# Arginines, amides and a tyrosine on a mixed-charge helical surface: a nanobody against an LpdD-like protein

The site considered here offers no large greasy pocket. It is mostly helical surface, where acidic side chains, arginines and amides surround a few small hydrophobic patches. A binder has to pair charges, satisfy polar groups and still bury some nonpolar surface, all with side chains long enough to reach.

The target is the LpdD-like chaperone-like domain-containing protein from *Ammoniphilus oxalaticus*, and the binder is a nanobody. Every structure and every outcome below is computed, not measured in a laboratory.

Target sequence: MVFDVQKLGDDYVFVITGGKAHIGASATAYYYEDQLQVEGVALPRHKEWELARELALQAAEQLGVTVTVVMGIHVDQASREMIDSIIVFVRQEMNRQLVKVGNASS

Starting nanobody sequence: DVQLVESGGGLVQPGGSLRLSCAASESIFRLHNMAWYRQGPGEQRELVAVITTDESTSYADSVKGRFTISRDNAKNMVYLLMSNLRPEDTAVYYCNRGRRGPWGQGTQVTVSS

Modelled complex:
Amino acid sequence: MVFDVQKLGDDYVFVITGGKAHIGASATAYYYEDQLQVEGVALPRHKEWELARELALQAAEQLGVTVTVVMGIHVDQASREMIDSIIVFVRQEMNRQLVKVGNASS
Amino acid sequence: DVQLVESGGGLVQPGGSLRLSCAASESIFRLHNMAWYRQGPGEQRELVAVITTDESTSYADSVKGRFTISRDNAKNMVYLLMSNLRPEDTAVYYCNRGRRGPWGQGTQVTVSS
């Protein structure tokens, strides 16, 4: 599993990949008139959209800026248990990354 | 109008402990991750700890192992148990769900001998 975090001005892009990585979903969360919004693109049959949306909303709210999450996780014939474990890991790593980048002074 | 009320701060000696409380309106708290921030004199507001809706926790390196965040979803309360306090923990502490407002008044923690 790879978390790649890039700054774009004050904003952030998270690229989260695993297995045979290819783009499965992207989500951008942003504030408009002080309300948090999220929009994005999902490829068919991708659970990644729900997770990407969740993570983008979480990150944008915590950091107070625009955040894009690009997600591409594909494991051939993954069991339900493996998929659930991947989701747990991704959520935990996002929590860790958000504290790290939220307090970086540079 | 009052959406966030922090309390429990005070003057404490180095090595001491304090427990901060945050009462949040349901609209701020319900189904949202919650966090504690702090702002020392002349400093920017710093993220201290985050607790997710399912109670997973994350901490800034400066407080890891010394502070514990918790939440009571039934009462819309967030807590920060601070142990082994140091002078550099002196700050006004705020709770919120993210870096954008609204902000409460905060609660002052002063660690001094």
């Amino acid at each position: 599993m790879v978390f790649d975090v890039q700054k774009l001005g004050d904003d952030y892009v998270f690229v989260i990949t695993g297995g045979k990585a290819h783009i499965g979903a992207s989500a951008t969360a942003y504030y408009y008139e002080d309300q948090l919004q999220v929009e994005g693109v999902a490829l068919p049959r991708h659970k990644e959209w729900e997770l990407a949306r969740e993570l983008a909303l979480q990150a944008a709210e915590q950091l107070g800026v625009t955040v894009t999450v690009v997600m591409g996780i594909h494991v051939d014939q993954a069991s339900r248990e493996m998929i659930d474990s991947i989701i747990v890991f991704v959520r935990q790593e996002m929590n860790r990354q958000l504290v790290k980048v939220g307090n970086a002074s540079s | 109008d009052v959406q966030l009320v922090e309390s429990g701060g005070g003057l404490v000696q180095p090595g001491g402990s304090l427990r901060l409380s945050c009462a949040a309106s349901e609209s701020i708290f319900r189904l949202h991750n919650m966090a504690w921030y702090r702002q020392g004199p002349g400093e920017q507001r710093e993220l201290v700890a985050v607790i997710t809706t399912d109670e997973s926790t994350s901490y800034a390196d400066s407080v890891k192992g010394r502070f514990t965040i918790s939440r009571d979803n039934a009462k819309n309360m967030v807590y920060l148990l601070m142990s082994n306090l140091r002078p550099e923990d002196t700050a006004v502490y705020y709770c919120n769900r993210g870096r954008r407002g609204p902000w409460g008044q905060g609660t002052q923690v002063t660690v001094s001998s």

Residues are numbered sequentially along each chain, not by an antibody scheme.

In the starting model, binder H32 in CDR1 hydrogen-bonds to target E61. Framework residue L47 rests against target V99, and its backbone hydrogen-bonds to N103. In CDR2, V50 contacts Q62. CDR3 supplies three arginines: R97 forms a salt bridge with E61, R99 lies against L63 and hydrogen-bonds to N103 and the backbone of G102, and R100 pairs with D34 while touching Y31 and G64. This is the first baseline.

## V50M/S58A

Both mutations are in CDR2. V50 contacts target Q62, while S58 sits at the edge of N95, R96 and V99 with little real contact. The double mutant is a better predicted binder and becomes the baseline. M50 now lies against N95 and V99, and A58 against N95. L47 and Y37 both gain contacts with Q62, though R99 loses its hydrogen bond to N103. Longer, nonpolar methionine probably covers more of the surface near V99, but the two mutations are not separated.

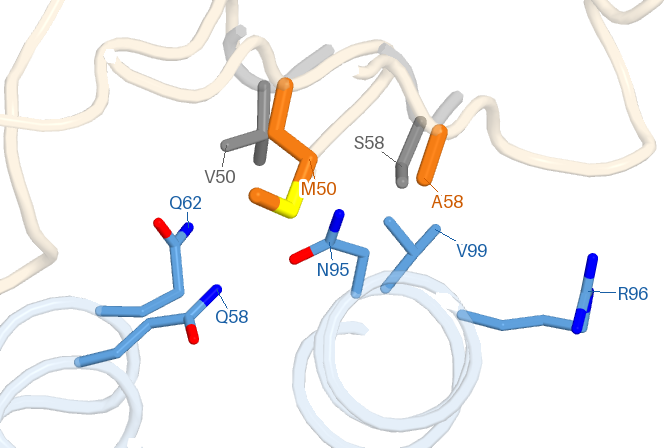
Close-up of V50M/S58A, with old side chains gray, new ones orange and target residues Q58, Q62, N95, R96 and V99 blue. In every panel, a dashed line is a polar contact in that particular model; only those that persist from model to model count as bonds in the text.

## D54Y

D54, also in CDR2, has no lasting contact with the target. With tyrosine in its place, the design comes out ahead in the prediction and is carried forward. Y54 lies against target R91, a contact that an aromatic ring can plausibly make with an arginine. Elsewhere, R99 regains its hydrogen bond to N103, while Y37 loses its bond to Q62 and R100 its contact with G64.

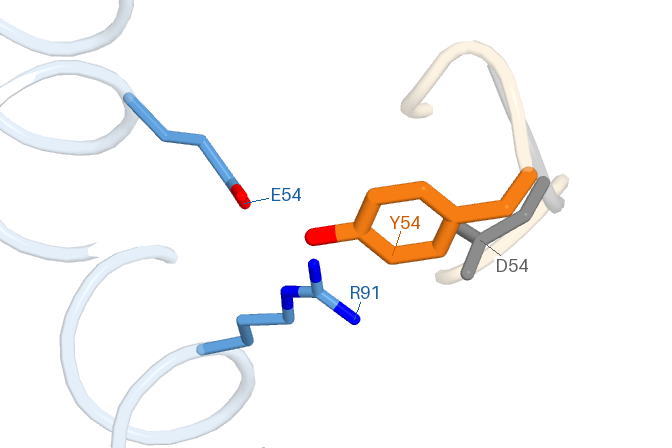
Close-up of D54Y with target residues E54 and R91.

## Y54F

This mutation keeps the ring that rests on target R91 and removes only its hydroxyl. The result is a poorer predicted binder, so the baseline stands. F54 makes only marginal contact with E54 and R91, even though Y37 recovers its hydrogen bond to Q62. The likely reason is that a purely nonpolar ring is less at home than tyrosine between two charged side chains.

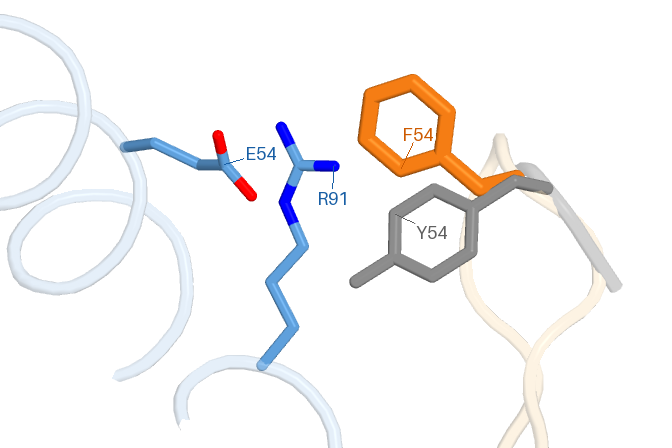
Close-up of Y54F with target residues E54 and R91.

## Y59G

Y59, near the end of CDR2, only grazes target V99. Replacing it with glycine gives a far poorer predicted binder, and the baseline is kept. G59 grazes V99 just as the tyrosine does, so the contacts do not explain the size of the loss. Glycine removes the whole side chain and adds flexibility, which may disturb the binder's own loop.

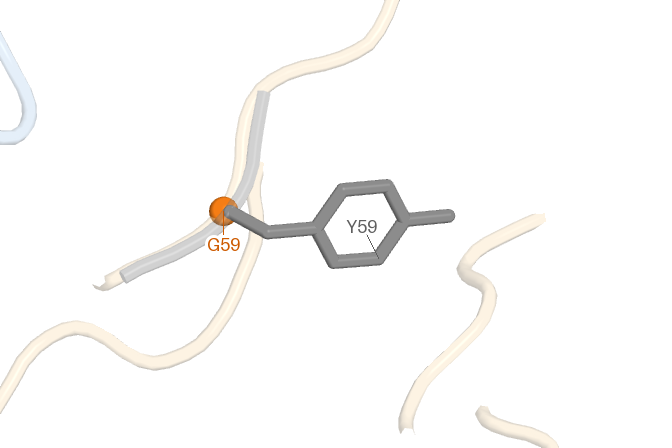
Close-up of Y59G, where no target residue is close enough to be drawn.

## Y54L/R99N

One mutation replaces the tyrosine resting on R91. The other replaces R99, whose backbone pairs with that of Q62 and whose side chain hydrogen-bonds to N103 and the backbone of G102. The double mutant falls far behind in the prediction and is not adopted. Neither new residue has a reliably modelled position. Leucine lacks tyrosine's polar group and asparagine lacks arginine's length and charge, but this design cannot say which loss matters more.

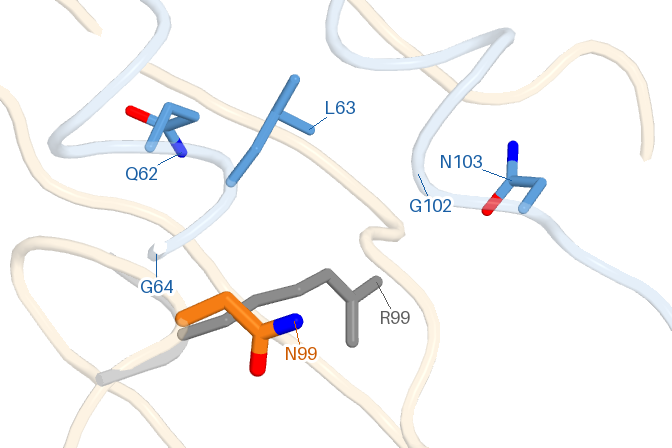
Close-up of R99N from the Y54L/R99N design, with target residues Q62, L63, G64, G102 and N103.

## T53I/S56Q

Both positions are in CDR2. T53 has no steady contact with the target, and S56 hydrogen-bonds to N95. Together the mutations give a better predicted binder, which becomes the baseline. Q56 keeps the bond to N95, adds side-chain hydrogen bonds to the backbone of V88 and Q92, and lies against R91 and Q92. M50 also regains Q62, while H32 loses its bond to E61. Glutamine's longer, polar side chain plausibly accounts for the new contacts; I53 still has none, though its share in the gain is untested.

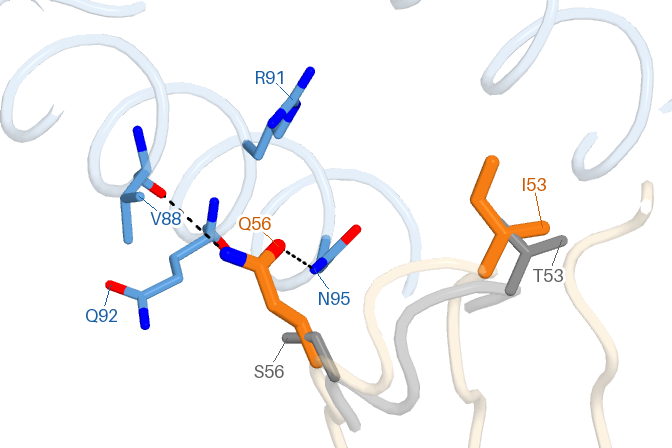
Close-up of T53I/S56Q with target residues V88, R91, Q92 and N95.

## G98S/R100K

In CDR3, G98 lies at the margin of E61 and Q62, and R100 touches Y31 and forms a salt bridge with D34. This pair of mutations makes a far poorer predicted binder, and the baseline remains. Locally little seems amiss: S98 hydrogen-bonds to the backbone of E61, and K100 keeps the salt bridge and adds G64. The visible losses are in CDR2, where Y54 gives up a hydrogen bond to R91 and Q56 its contacts with R91 and the V88 backbone. The contacts do not show why, or which mutation is responsible.

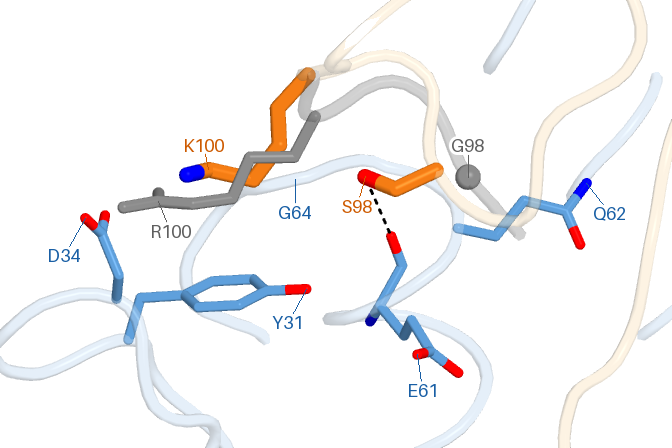
Close-up of G98S/R100K with target residues Y31, D34, E61, Q62 and G64.

## T57K/Y59W

T57 has no steady contact with the target, and Y59 still only grazes V99. Changing both leaves the prediction about level with the baseline, which is retained. The backbone of K57 gains a hydrogen bond to Q92, R99 touches G102, and W59 stays at the margin of V99. Since tryptophan is also large and aromatic, it may fill much the same role as tyrosine.

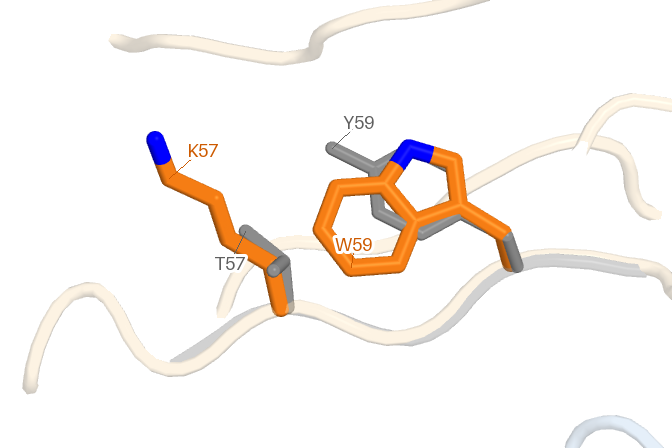
Close-up of T57K/Y59W, where no target residue is close enough to be drawn.

## R97N/R99Y

R97 forms a salt bridge with target E61. R99 reaches L63, N103 and the backbone of G102, besides its backbone pairing with Q62. With both arginines replaced, the design is a far poorer predicted binder and is set aside. Neither N97 nor Y99 is placed with confidence. Both mutations remove positive charge, and N97 can no longer form a salt bridge with E61, but their effects cannot be separated here.

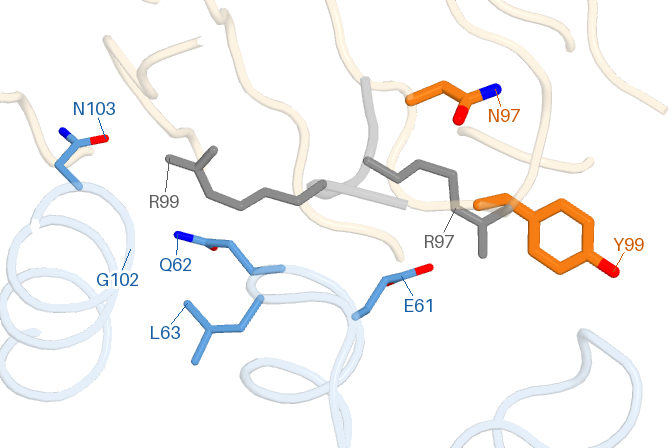
Close-up of R97N/R99Y, laid onto the earlier design's pose, with target residues E61, Q62, L63, G102 and N103.

## M50V/Q56D

M50 lies against Q62, N95 and V99. Q56 hydrogen-bonds to N95 and to the backbone of V88 and Q92. Their joint replacement comes out behind in the prediction, leaving the baseline unchanged. V50 only skims its former partners, and D56 retains just a backbone hydrogen bond to N95. L47 also loses Q62, while Q44 gains S106. Both new side chains are shorter, which probably explains the thinner contacts.

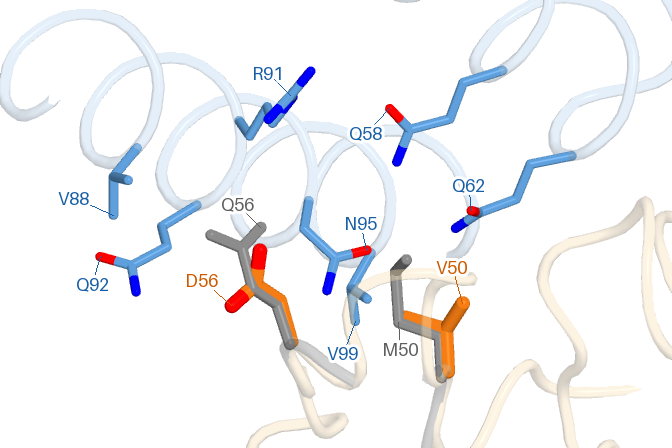
Close-up of M50V/Q56D with target residues Q58, Q62, V88, R91, Q92, N95 and V99.

## T52S

T52 sits in CDR2 at the edge of target Q58 and N95. Serine in its place makes essentially no difference to the prediction, and the baseline is kept. S52 stays near N95 but not Q58; H32 regains its hydrogen bond to E61, and M50 loses Q62. The mutation removes one methyl group from a residue with little contact, so a small effect is unsurprising.

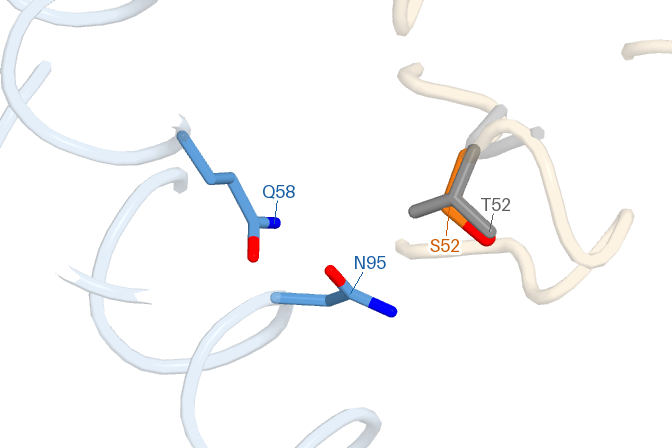
Close-up of T52S with target residues Q58 and N95.

## Y59I/R97N

Here the aromatic residue near V99 and the arginine paired with E61 change together. The double mutant is a much poorer predicted binder and is not carried forward. Neither I59 nor N97 has a dependable position in the model. Neutral asparagine cannot replace the salt bridge to E61, which probably contributes, but the isoleucine may also do harm.

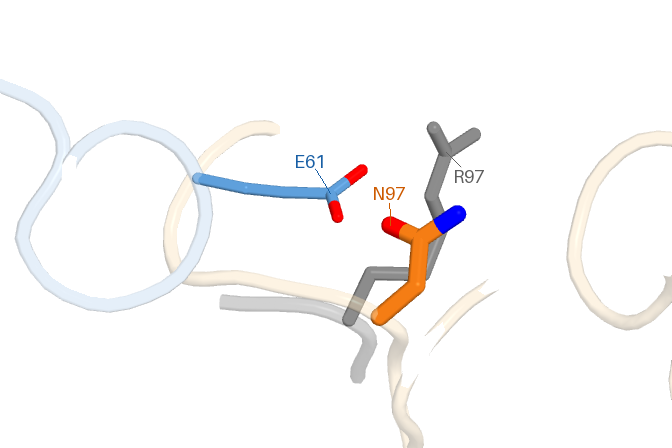
Close-up of R97N from the Y59I/R97N design, with target residue E61.

## T52A/R99S

T52 has slight contact with Q58 and N95, whereas R99 holds L63, N103 and the G102 backbone. Replacing both puts the design far behind in the prediction, so the baseline holds. S99 keeps the backbone pairing with Q62, and its side chain hydrogen-bonds to the backbone of Q62, L63 and G64. H32, N33 and Y37 gain contacts too. Even so, L63, G102 and N103 lose their arginine contacts, probably because serine is too short to reach as far.

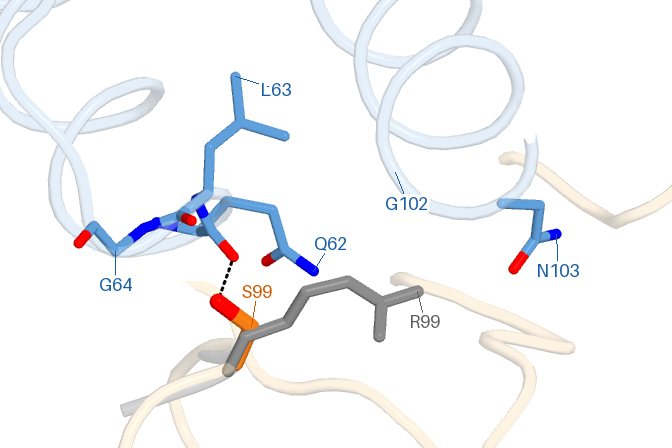
Close-up of R99S from the T52A/R99S design, with target residues Q62, L63, G64, G102 and N103.

## R99N

This mutation tests R99 alone, with its contacts to L63, N103, the G102 backbone and the Q62 backbone all at stake. The single change is enough to produce a far poorer predicted binder, and the baseline stays. N99 has no reliably modelled position. Asparagine is polar but shorter and uncharged, so it probably cannot stand in for arginine.

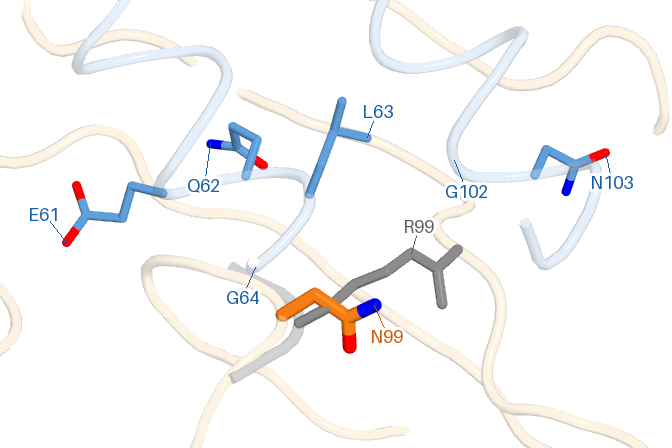
Close-up of R99N with target residues E61, Q62, L63, G64, G102 and N103.

## Q56D/G101A

Q56 bridges N95 and the backbone of V88 and Q92; G101, in CDR3, has no steady contact with the target. The pair is a poorer predicted binder and does not replace the baseline. D56 is left with a faint contact to N95, and A101 gains nothing. H32 recovers E61, but R99 loses N103. Aspartate's shorter side chain probably explains the lost CDR2 contacts, though alanine's share is unresolved.

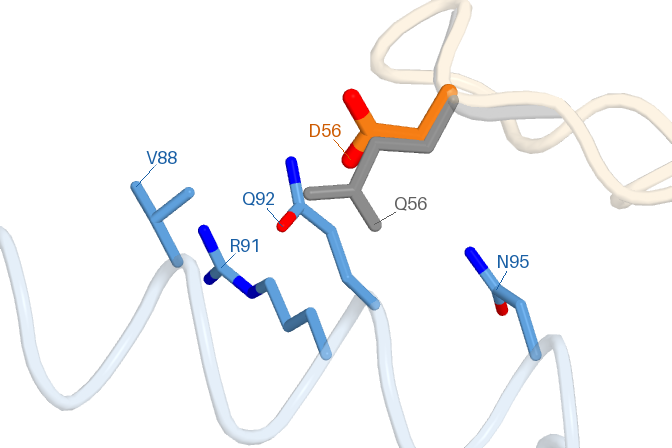
Close-up of Q56D from the Q56D/G101A design, with target residues V88, R91, Q92 and N95.

## Y54L/R97S

Y54 rests on R91 and hydrogen-bonds to it, while R97 pairs with E61. Losing both residues yields a far poorer predicted binder, and the baseline is unchanged. Neither L54 nor S97 can be placed with confidence. Serine has no charge to offer E61 and leucine no polar group to offer R91, but the two losses remain entangled.

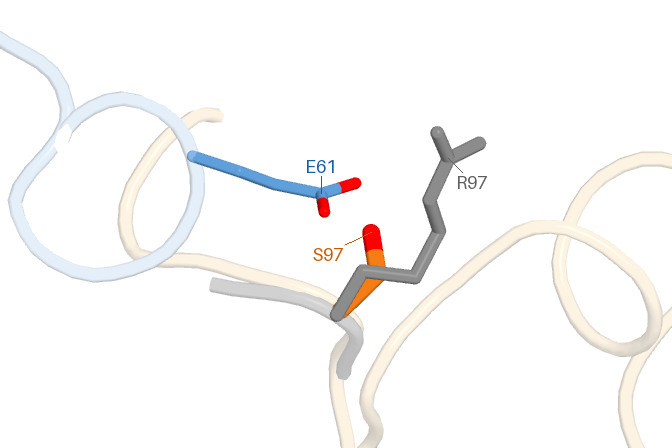
Close-up of R97S from the Y54L/R97S design, with target residue E61.

## The final design

The overall best is the baseline set by T53I/S56Q, which also carries V50M, S58A and D54Y. It is a far better predicted binder than the starting nanobody.

Final nanobody sequence: DVQLVESGGGLVQPGGSLRLSCAASESIFRLHNMAWYRQGPGEQRELVAMITIYEQTAYADSVKGRFTISRDNAKNMVYLLMSNLRPEDTAVYYCNRGRRGPWGQGTQVTVSS

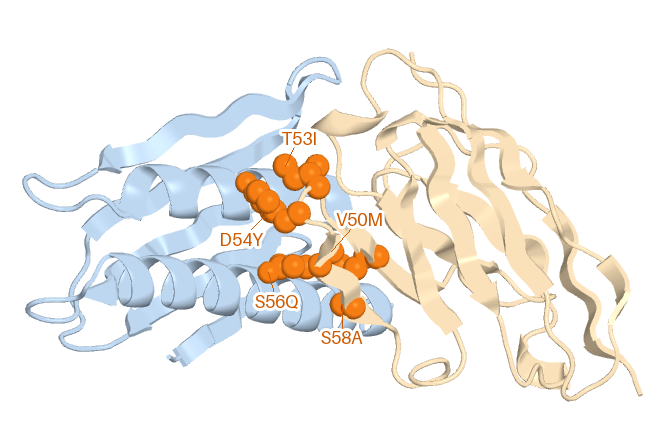
The whole final complex, with the target pale blue, the binder pale orange and the side chains that differ from the start shown as orange spheres.

## What this target wants from a binder

The predictions favor a CDR3 anchored by arginines. R99 has the clearest case: asparagine alone brings a large loss, and designs with tyrosine or serine there also do far worse. R97 faces acidic E61, and every design that replaces it with a neutral residue falls far behind, though always alongside another mutation. R100 pairs with D34; lysine preserves that pairing, but its only test is clouded by G98S.

In CDR2, position 54 favors tyrosine against R91, over both aspartate and phenylalanine. Position 56 appears to want a long, polar side chain such as glutamine, since both designs with aspartate do worse. Methionine at 50 and alanine at 58 suit the surface around N95 and V99, but they arrived together. Position 59 should not be glycine; a large aromatic seems safer, even with little target contact. Position 52 tolerates serine.

The main things to avoid are neutral replacements for R97 and R99 and shortened side chains at 56. Nor is a hydrogen bond gained elsewhere a reliable sign of improvement: H32 regains E61 in several designs, and none of them comes out ahead.